User: The target is the PH domain of bovine Ras GTPase-activating protein 1.

Target sequence: NIVKKGYLLKKGKGKRWKNLYFILEGSDAQLIYFESEKRATKPKGLIDLSVCSVYVVHDSLFGRPNCFQIVVQHFSEEHYIFYFAGETPEQAEDWMKGLQAFCN

Starting antibody Fv, numbered sequentially along each chain: VH: QVQLVQSGAEVKKPGASVKVSCKASGYTFFLSDIHWVRQAPGQGLEWMGRIRAGSGRTKYAPRLQDRVTMTRDTSTSTVYMELSSLRSEDTAVYYCARSPYSFKYFDASLDYWGQGTTVTVSS VL: DVVMTQSPLSLPVTLGQPASISCKSSQSVLFLGHYDDLNWFQQRPGQSPRRLIYKVSDRDSGVPDRFSGSGSGTDFTLKISRVEAEDVGVYYCMQSEQAPWTFGQGTRLEIK

Structure prediction before any mutation:
Amino acid sequence: NIVKKGYLLKKGKGKRWKNLYFILEGSDAQLIYFESEKRATKPKGLIDLSVCSVYVVHDSLFGRPNCFQIVVQHFSEEHYIFYFAGETPEQAEDWMKGLQAFCN
Amino acid sequence: QVQLVQSGAEVKKPGASVKVSCKASGYTFFLSDIHWVRQAPGQGLEWMGRIRAGSGRTKYAPRLQDRVTMTRDTSTSTVYMELSSLRSEDTAVYYCARSPYSFKYFDASLDYWGQGTTVTVSS
Amino acid sequence: DVVMTQSPLSLPVTLGQPASISCKSSQSVLFLGHYDDLNWFQQRPGQSPRRLIYKVSDRDSGVPDRFSGSGSGTDFTLKISRVEAEDVGVYYCMQSEQAPWTFGQGTRLEIK
């Protein structure tokens, strides 16, 4: 069950942003991402949204608009933070709304 | 070194329940799915279901969904599979197997398997 | 449910000779439009299954390069370029594209 798919900027190591292809898979509440939309690309990773929260990020944090974060927390253990950016405010808002529907 | 160590053999009567454990070690437990696959004597492999260790969310094979329950205990890195209303055709070796994932890796497959647990159902 | 059909079900092979096992799925196993979720496992006598190949052709760590997987669509093949005595066992294909995950019937490889 593909709920949403498309490119989105994901913050990489250092100051770099990568344009990756994301698929929001609804039956398992998961976000799977690939290097590109091309067939035969292998998945780069998976985020289990059922243990996540999604938050808006202020423009000043990275000097760019349309940013948000996903915070992944397993139990009361350490948490992981991933940052994303939309090309437009509408794209970022659409992605956040889609992701938030599967988070808690 | 990744290990999945299962509980010992069980002998049960029809109508009873069995609960098999699978203790994981050597990796980050909550970044994996643990699957259960069984093999009746002289037969092939049958997928029973899986549990996502991080969230506890489950998926079961439709044939077994009314009788199977999978749970996990995060403090001991252990998954449990319980099969109720046992019948003679449930006699099998039950395997747990790992499907790992992370923020940099995903592979929908079964890369490490437990040693198997023999469950015998006889009257 | 996706039905996985293996052939042959019994495969006697002379040591040092090649072996080939076919696996056909009743429908596409293309995961999210990106890659085929087709796996191969080996089960030696008295042992747990062991993964050989995933994503059609990716060999698992420690699997000899004489094992190779190929295929696309609904037709997949496992090949052993030179069968060795340690290769005796049952080989299963498995699709992991959709639940329930399903296995082929198994192919029993023997040395004749």

Reply: All structures and binding outcomes here are computed predictions, not measurements.

User: Would the antibody bind better or worse after VH F103H + VL Y35L?

Reply: Far worse, by prediction. VH Phe103 rests against target Ile47, Val72, Tyr80 and Phe82, and VL Tyr35 against target Phe34 and Pro43. The mutant cannot be placed reliably on the target. Poorer hydrophobic packing is a plausible cause, but neither substitution can be singled out.

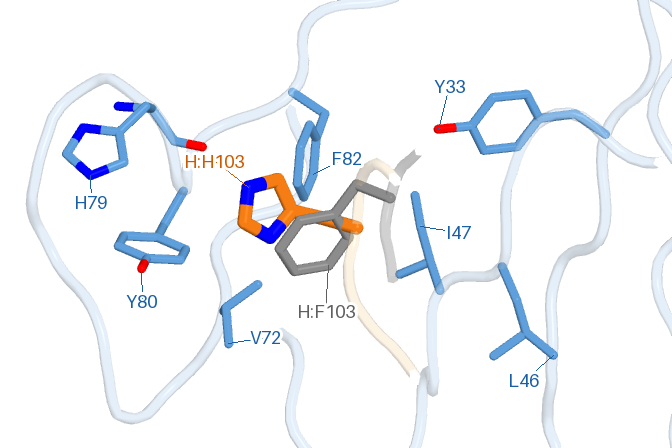
VH F103H near target Ile47, Val72, Tyr80 and Phe82, with the old side chain gray, the new one orange and target residues blue. These views use one predicted model apiece and draw its polar contacts as dashes; the discussion ignores those that don't recur across predictions.

User: Does binding get worse or better with VH K104D?

Reply: Better, the predictions say, so this becomes the working design. Both side chains only graze target Tyr33, Lys44 and Gly45, while VH Arg52 gains contact with target Asp48. Replacing a positive charge with a negative one may relieve repulsion from target Lys44, although no salt bridge appears.

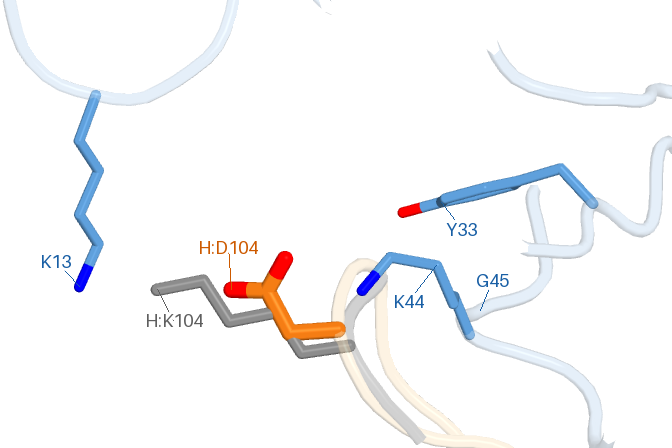
VH K104D with target Lys13, Tyr33, Lys44 and Gly45.

User: Is VH S55Y + VH D104Y a stronger binder than the working design?

Reply: No, it is predicted to be much weaker. VH Tyr55 packs against target Asp48, Ser50, Val51 and Phe75, where serine hardly made contact, while VH Tyr104 gives up the negative charge and merely brushes target Tyr80. VH Tyr101 gains hydrogen bonds to target Gln30 and Asp48, but VH Arg52 loses its hold on both, and VH Ser102 loses its backbone bond to target Leu46. Those losses may outweigh the new packing.

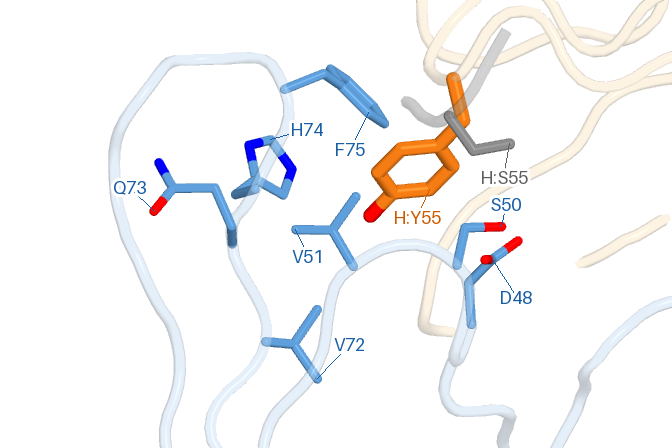
VH S55Y with target Asp48, Ser50, Val51 and Phe75.

User: What is the impact of VH Y101W + VL H34F on binding strength?

Reply: Predicted strength increases, and both substitutions are carried forward. The larger VH Trp101 keeps target Leu46 and also reaches Asp48. VL Phe34 gives up histidine's hydrogen bonds to target Lys38 and Thr41, but adds packing against Ile23 and Thr41 to that against Tyr21, Phe34 and Glu37. Nearby, VL Tyr35 trades target Phe34 for Lys42. Broader nonpolar contact could explain the gain, though either substitution might be responsible.

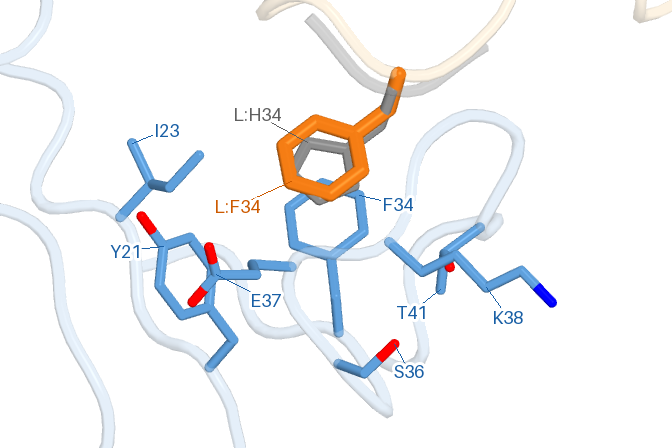
VL H34F with target Tyr21, Ile23, Phe34 and Thr41.

User: Does VH F103Y + VL D58N help or hurt?

Reply: Neither, as modelled, so the working design stands. VH Tyr103 adds a hydrogen bond to target His74 but loses contact with Val72. VL Asn58 replaces the salt bridge to target Lys42 with a hydrogen bond. These changes may be minor or may cancel.

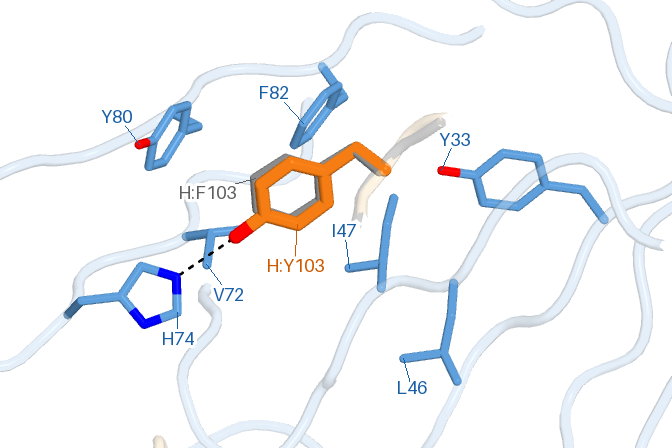
VH F103Y with target Val72, His74, Tyr80 and Phe82.

User: Would it bind better or worse after VH D104N + VL F34N?

Reply: Worse, according to the prediction. VL Asn34 hydrogen-bonds to the backbone of target Lys38 and still meets target Phe34, but loses the ring's packing against Tyr21, Ile23, Glu37 and Thr41. VH Asn104 remains peripheral, now uncharged beside target Lys44. Lost packing and lost charge could both contribute.

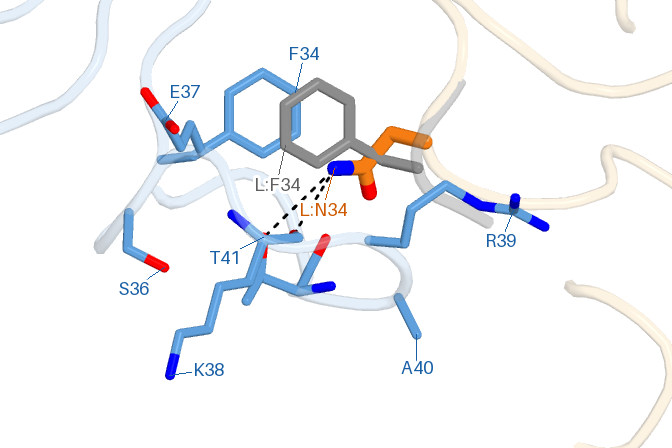
VL F34N with target Phe34, Lys38, Ala40 and Thr41.

User: Does binding get worse or better with VH S55N + VH R57G?

Reply: It is expected to get far worse. VH Asn55 forms hydrogen bonds to target Asp48 and Ser50 that serine lacked. However, VH Gly57 loses arginine's bond to the backbone of target Ser27, and VH Phe106 slips off target Ile32. Glycine may also loosen the loop, and it removes a positive charge near target Asp28.

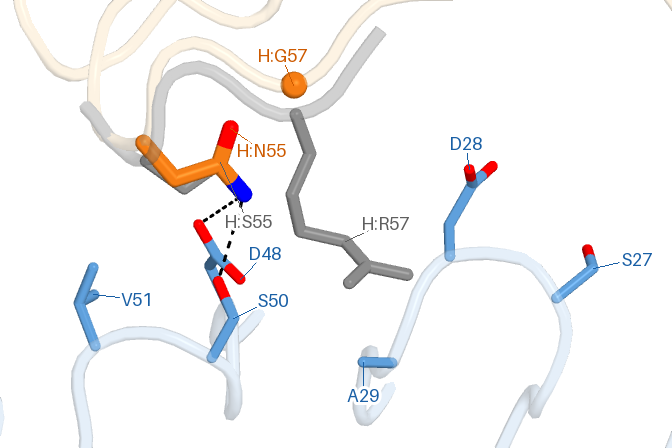
VH S55N + VH R57G with target Ser27, Asp28, Asp48 and Ser50.

User: Is VH R52H + VH F106W stronger than the working design?

Reply: No, modelled binding is far weaker. VH Arg52 normally hydrogen-bonds to target Gln30, and VH Phe106 lies against target Ile32, Pro43, Gly45 and Leu46. Histidine may be too short or tryptophan too bulky, but no dependable bound structure emerges to tell.

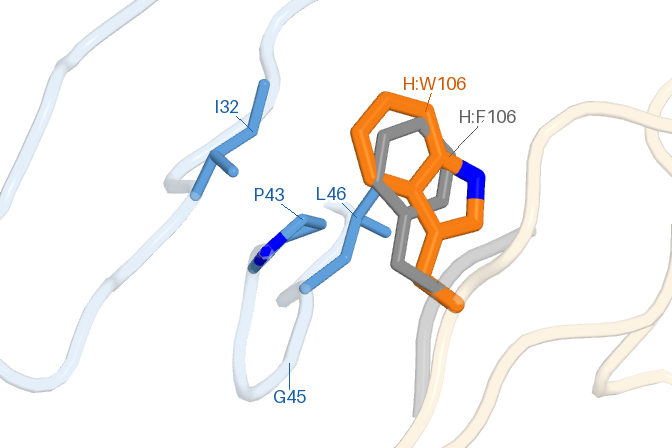
VH F106W with target Ile32, Pro43, Gly45 and Leu46.

User: How does VH L31F + VH G54A affect binding strength?

Reply: Computed strength increases, and the pair joins the working design. VH Phe31 reaches target Tyr80, whereas leucine had no lasting contact. VH Ala54 brushes target Asp48 and Phe75 as well as Val51, and VH Phe29 now meets target Phe75. Added aromatic packing is a likely explanation, though the substitutions are not tested separately.

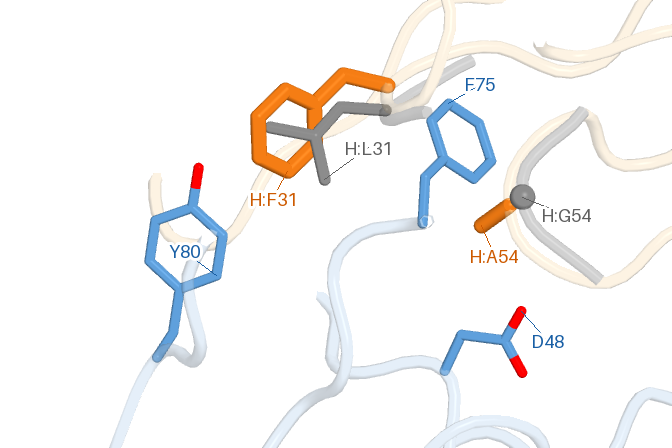
VH L31F + VH G54A with target Asp48, Phe75 and Tyr80.

User: Does VH F106Y help or hurt?

Reply: Neither, in the predictions. The ring stays against target Pro43 and Leu46 and loses Ile32. The hydroxyl seems tolerated but finds no partner on the target, and phenylalanine is retained.

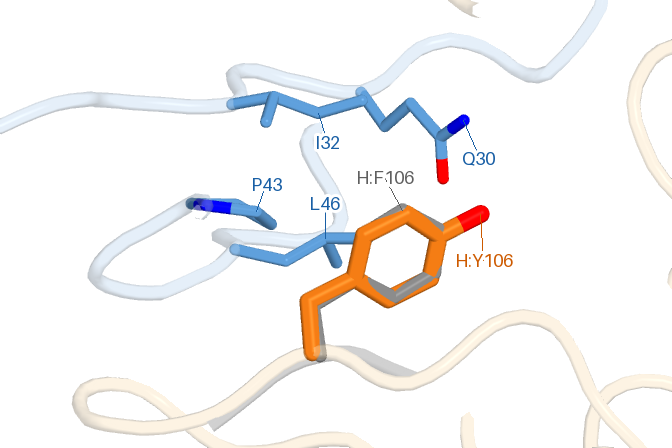
VH F106Y with target Gln30, Ile32, Pro43 and Leu46.

User: Would binding be better or worse after VH R57I + VH F103I?

Reply: It is predicted to be worse. VH Ile57 loses the bond to target Ser27 and only skims Ser50. VH Ile103 keeps target Ile47 and Phe82, adding contact with Lys10 and a backbone bond to Leu46, but no longer reaches Val72 or Tyr80. New packing by VH Phe30 and VH Ala54 around target Val51 apparently cannot compensate.

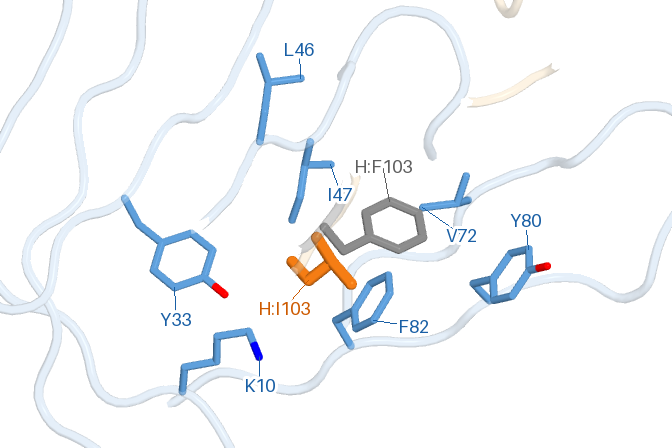
VH F103I with target Lys10, Ile47, Val72, Tyr80 and Phe82.

User: Does binding get worse or better with VH F106Y + VL W101F?

Reply: Most likely neither, as predicted binding is similar. VH Tyr106 again keeps target Pro43 and Leu46 without Ile32. Neither ring at VL 101 makes a stable target contact, which may explain the tolerance. The pair is not kept.

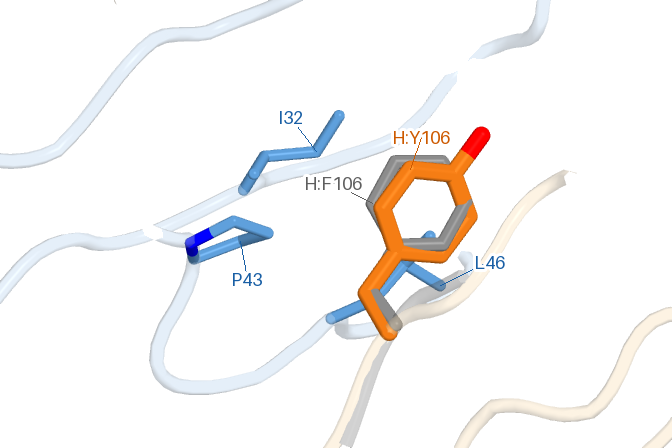
VH F106Y with target Ile32, Pro43 and Leu46.

User: Is VH F106Y + VL F31Y a stronger binder than the working design?

Reply: No, it is modelled as equivalent and is not adopted. This time VH Tyr106 retains target Ile32 alongside Pro43 and Leu46, and VL Tyr31 meets target Ile32 as phenylalanine does. The rings appear to do the same job with or without hydroxyls.

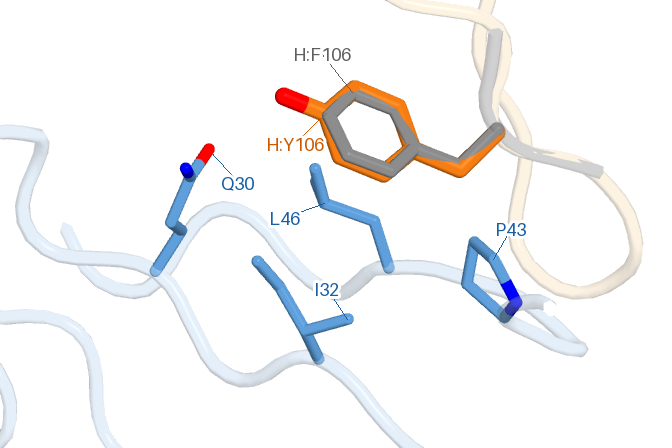
VH F106Y beside target Gln30, Ile32, Pro43 and Leu46.

User: What does VH R50Y + VH S102M do to binding strength?

Reply: Predicted strength falls sharply. VH Tyr50 makes a hydrogen bond to target Asp28 in place of a salt bridge, and VH Met102 loses the backbone bond to target Leu46. Several aromatic contacts also disappear, including VH Phe29 with target Phe75. The missing charge, a loop displaced by the longer methionine, or both could be responsible.

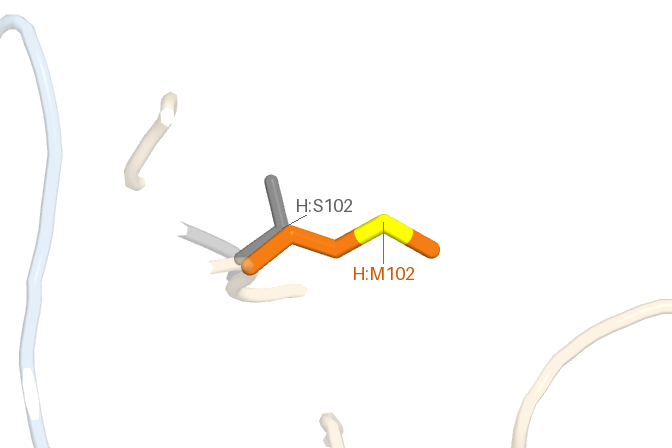
Close-up of VH S102M.

User: Does VL F31Y alone help or hurt?

Reply: Neither, by prediction, so phenylalanine stays. Either ring sits against target Ile32. VH Phe29 loses contact with target Phe75 at no evident cost, suggesting that this contact is dispensable.

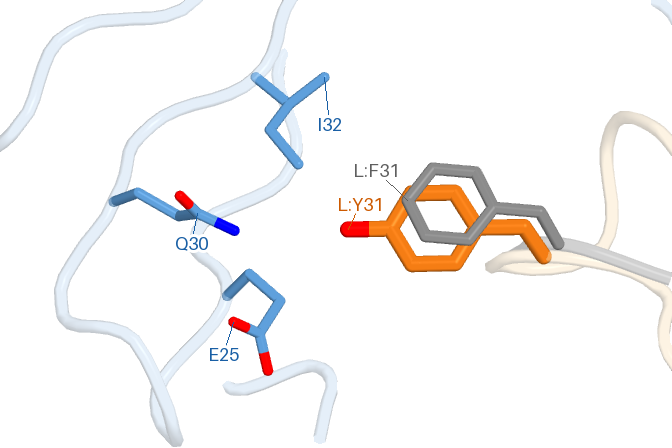
VL F31Y with target Glu25, Gln30 and Ile32.

User: Would it bind better or worse after VH S102T + VL F31Y?

Reply: Neither; expected binding is similar, and the working design is unchanged. VH Thr102 preserves the backbone bond to target Leu46, and VL Tyr31 keeps target Ile32. Threonine may be compact enough to leave the backbone pairing undisturbed.

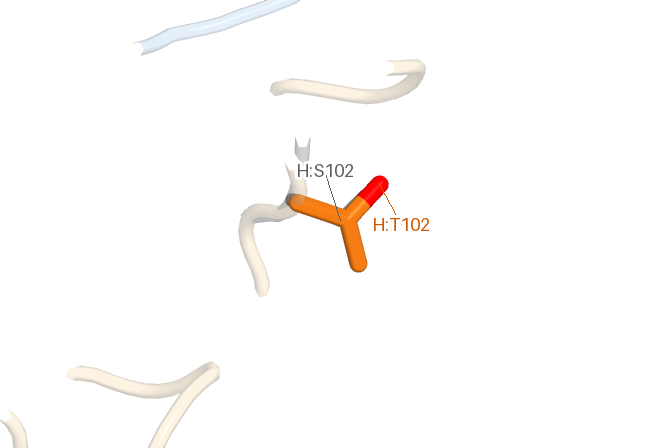
Close-up of VH S102T.

User: Does binding get worse or better with VH F103Y + VH Y105N?

Reply: Worse, as computed. VH Tyr103 keeps its packing and adds a hydrogen bond to target His74, while VH Asn105 retains the backbone bond to target Lys44. The contacts do not explain the decline. Since VH F103Y appeared in a neutral pair earlier, suspicion falls on VH Y105N, but it is not isolated.

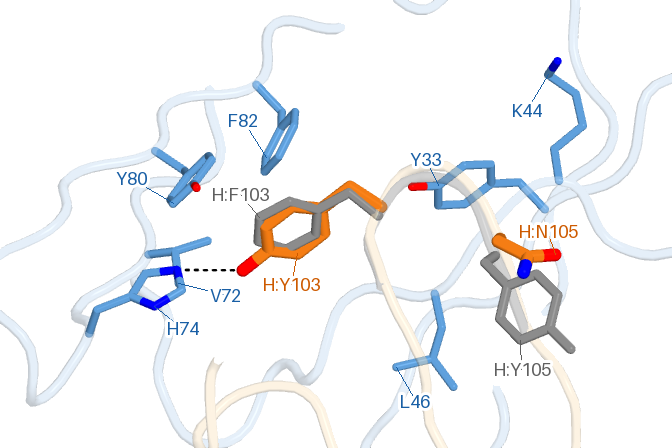
VH F103Y + VH Y105N with target Tyr33, Lys44, His74 and Tyr80.

User: Which design comes out best overall?

Reply: The one carrying VH L31F + VH G54A + VH Y101W + VH K104D + VL H34F, which is predicted to bind far better than the start.

Final sequence: VH: QVQLVQSGAEVKKPGASVKVSCKASGYTFFFSDIHWVRQAPGQGLEWMGRIRAASGRTKYAPRLQDRVTMTRDTSTSTVYMELSSLRSEDTAVYYCARSPWSFDYFDASLDYWGQGTTVTVSS VL: DVVMTQSPLSLPVTLGQPASISCKSSQSVLFLGFYDDLNWFQQRPGQSPRRLIYKVSDRDSGVPDRFSGSGSGTDFTLKISRVEAEDVGVYYCMQSEQAPWTFGQGTRLEIK

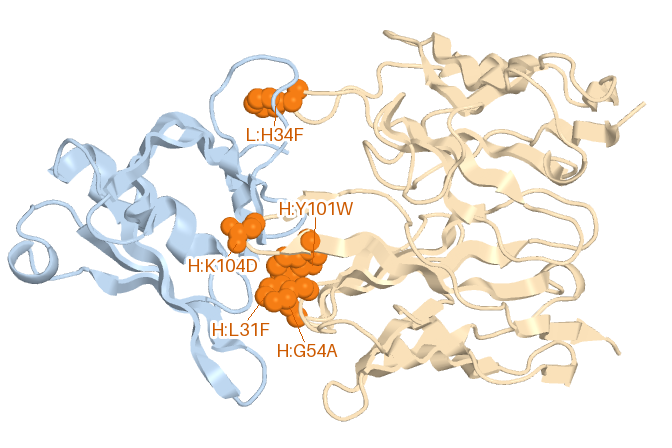
The final complex, with the target pale blue, the binder pale orange and side chains that differ from the start as orange spheres.

User: What does this target want from a binder?

Reply: The predictions favor a CDR-H3 that pairs its backbone with the target strand at Lys44 and Leu46, surrounded by aromatic side chains. Phenylalanine at VH 103 covers target Ile47, Val72, Tyr80 and Phe82, and tyrosine may also fit. VH 106 and VL 31 accept phenylalanine or tyrosine. VH 102 suits serine or threonine, and VH 104 prefers aspartate to lysine, the only gain traced to a single substitution.

They also favor broad rings at VH Trp101, over target Leu46 and Asp48, at VL Phe34, against target Tyr21, Ile23 and Phe34, and at VH Phe31, against target Tyr80. The first two arrive together and the last with VH Ala54, so individual credit is uncertain. The favored design keeps VH Arg50, Arg52, Arg57 and Lys59 as long, positive partners for target Ser27, Asp28 and Gln30.

Predicted binding drops in mutants that replace those arginines, put histidine or isoleucine at VH 103, methionine at VH 102, tryptophan at VH 106 or larger residues at VH 55, or remove the rings at VL 34, VL 35 or VH 105. All of these warnings come from paired substitutions. Together they suggest avoiding new contacts that come at the expense of existing backbone bonds, charge pairing and aromatic packing.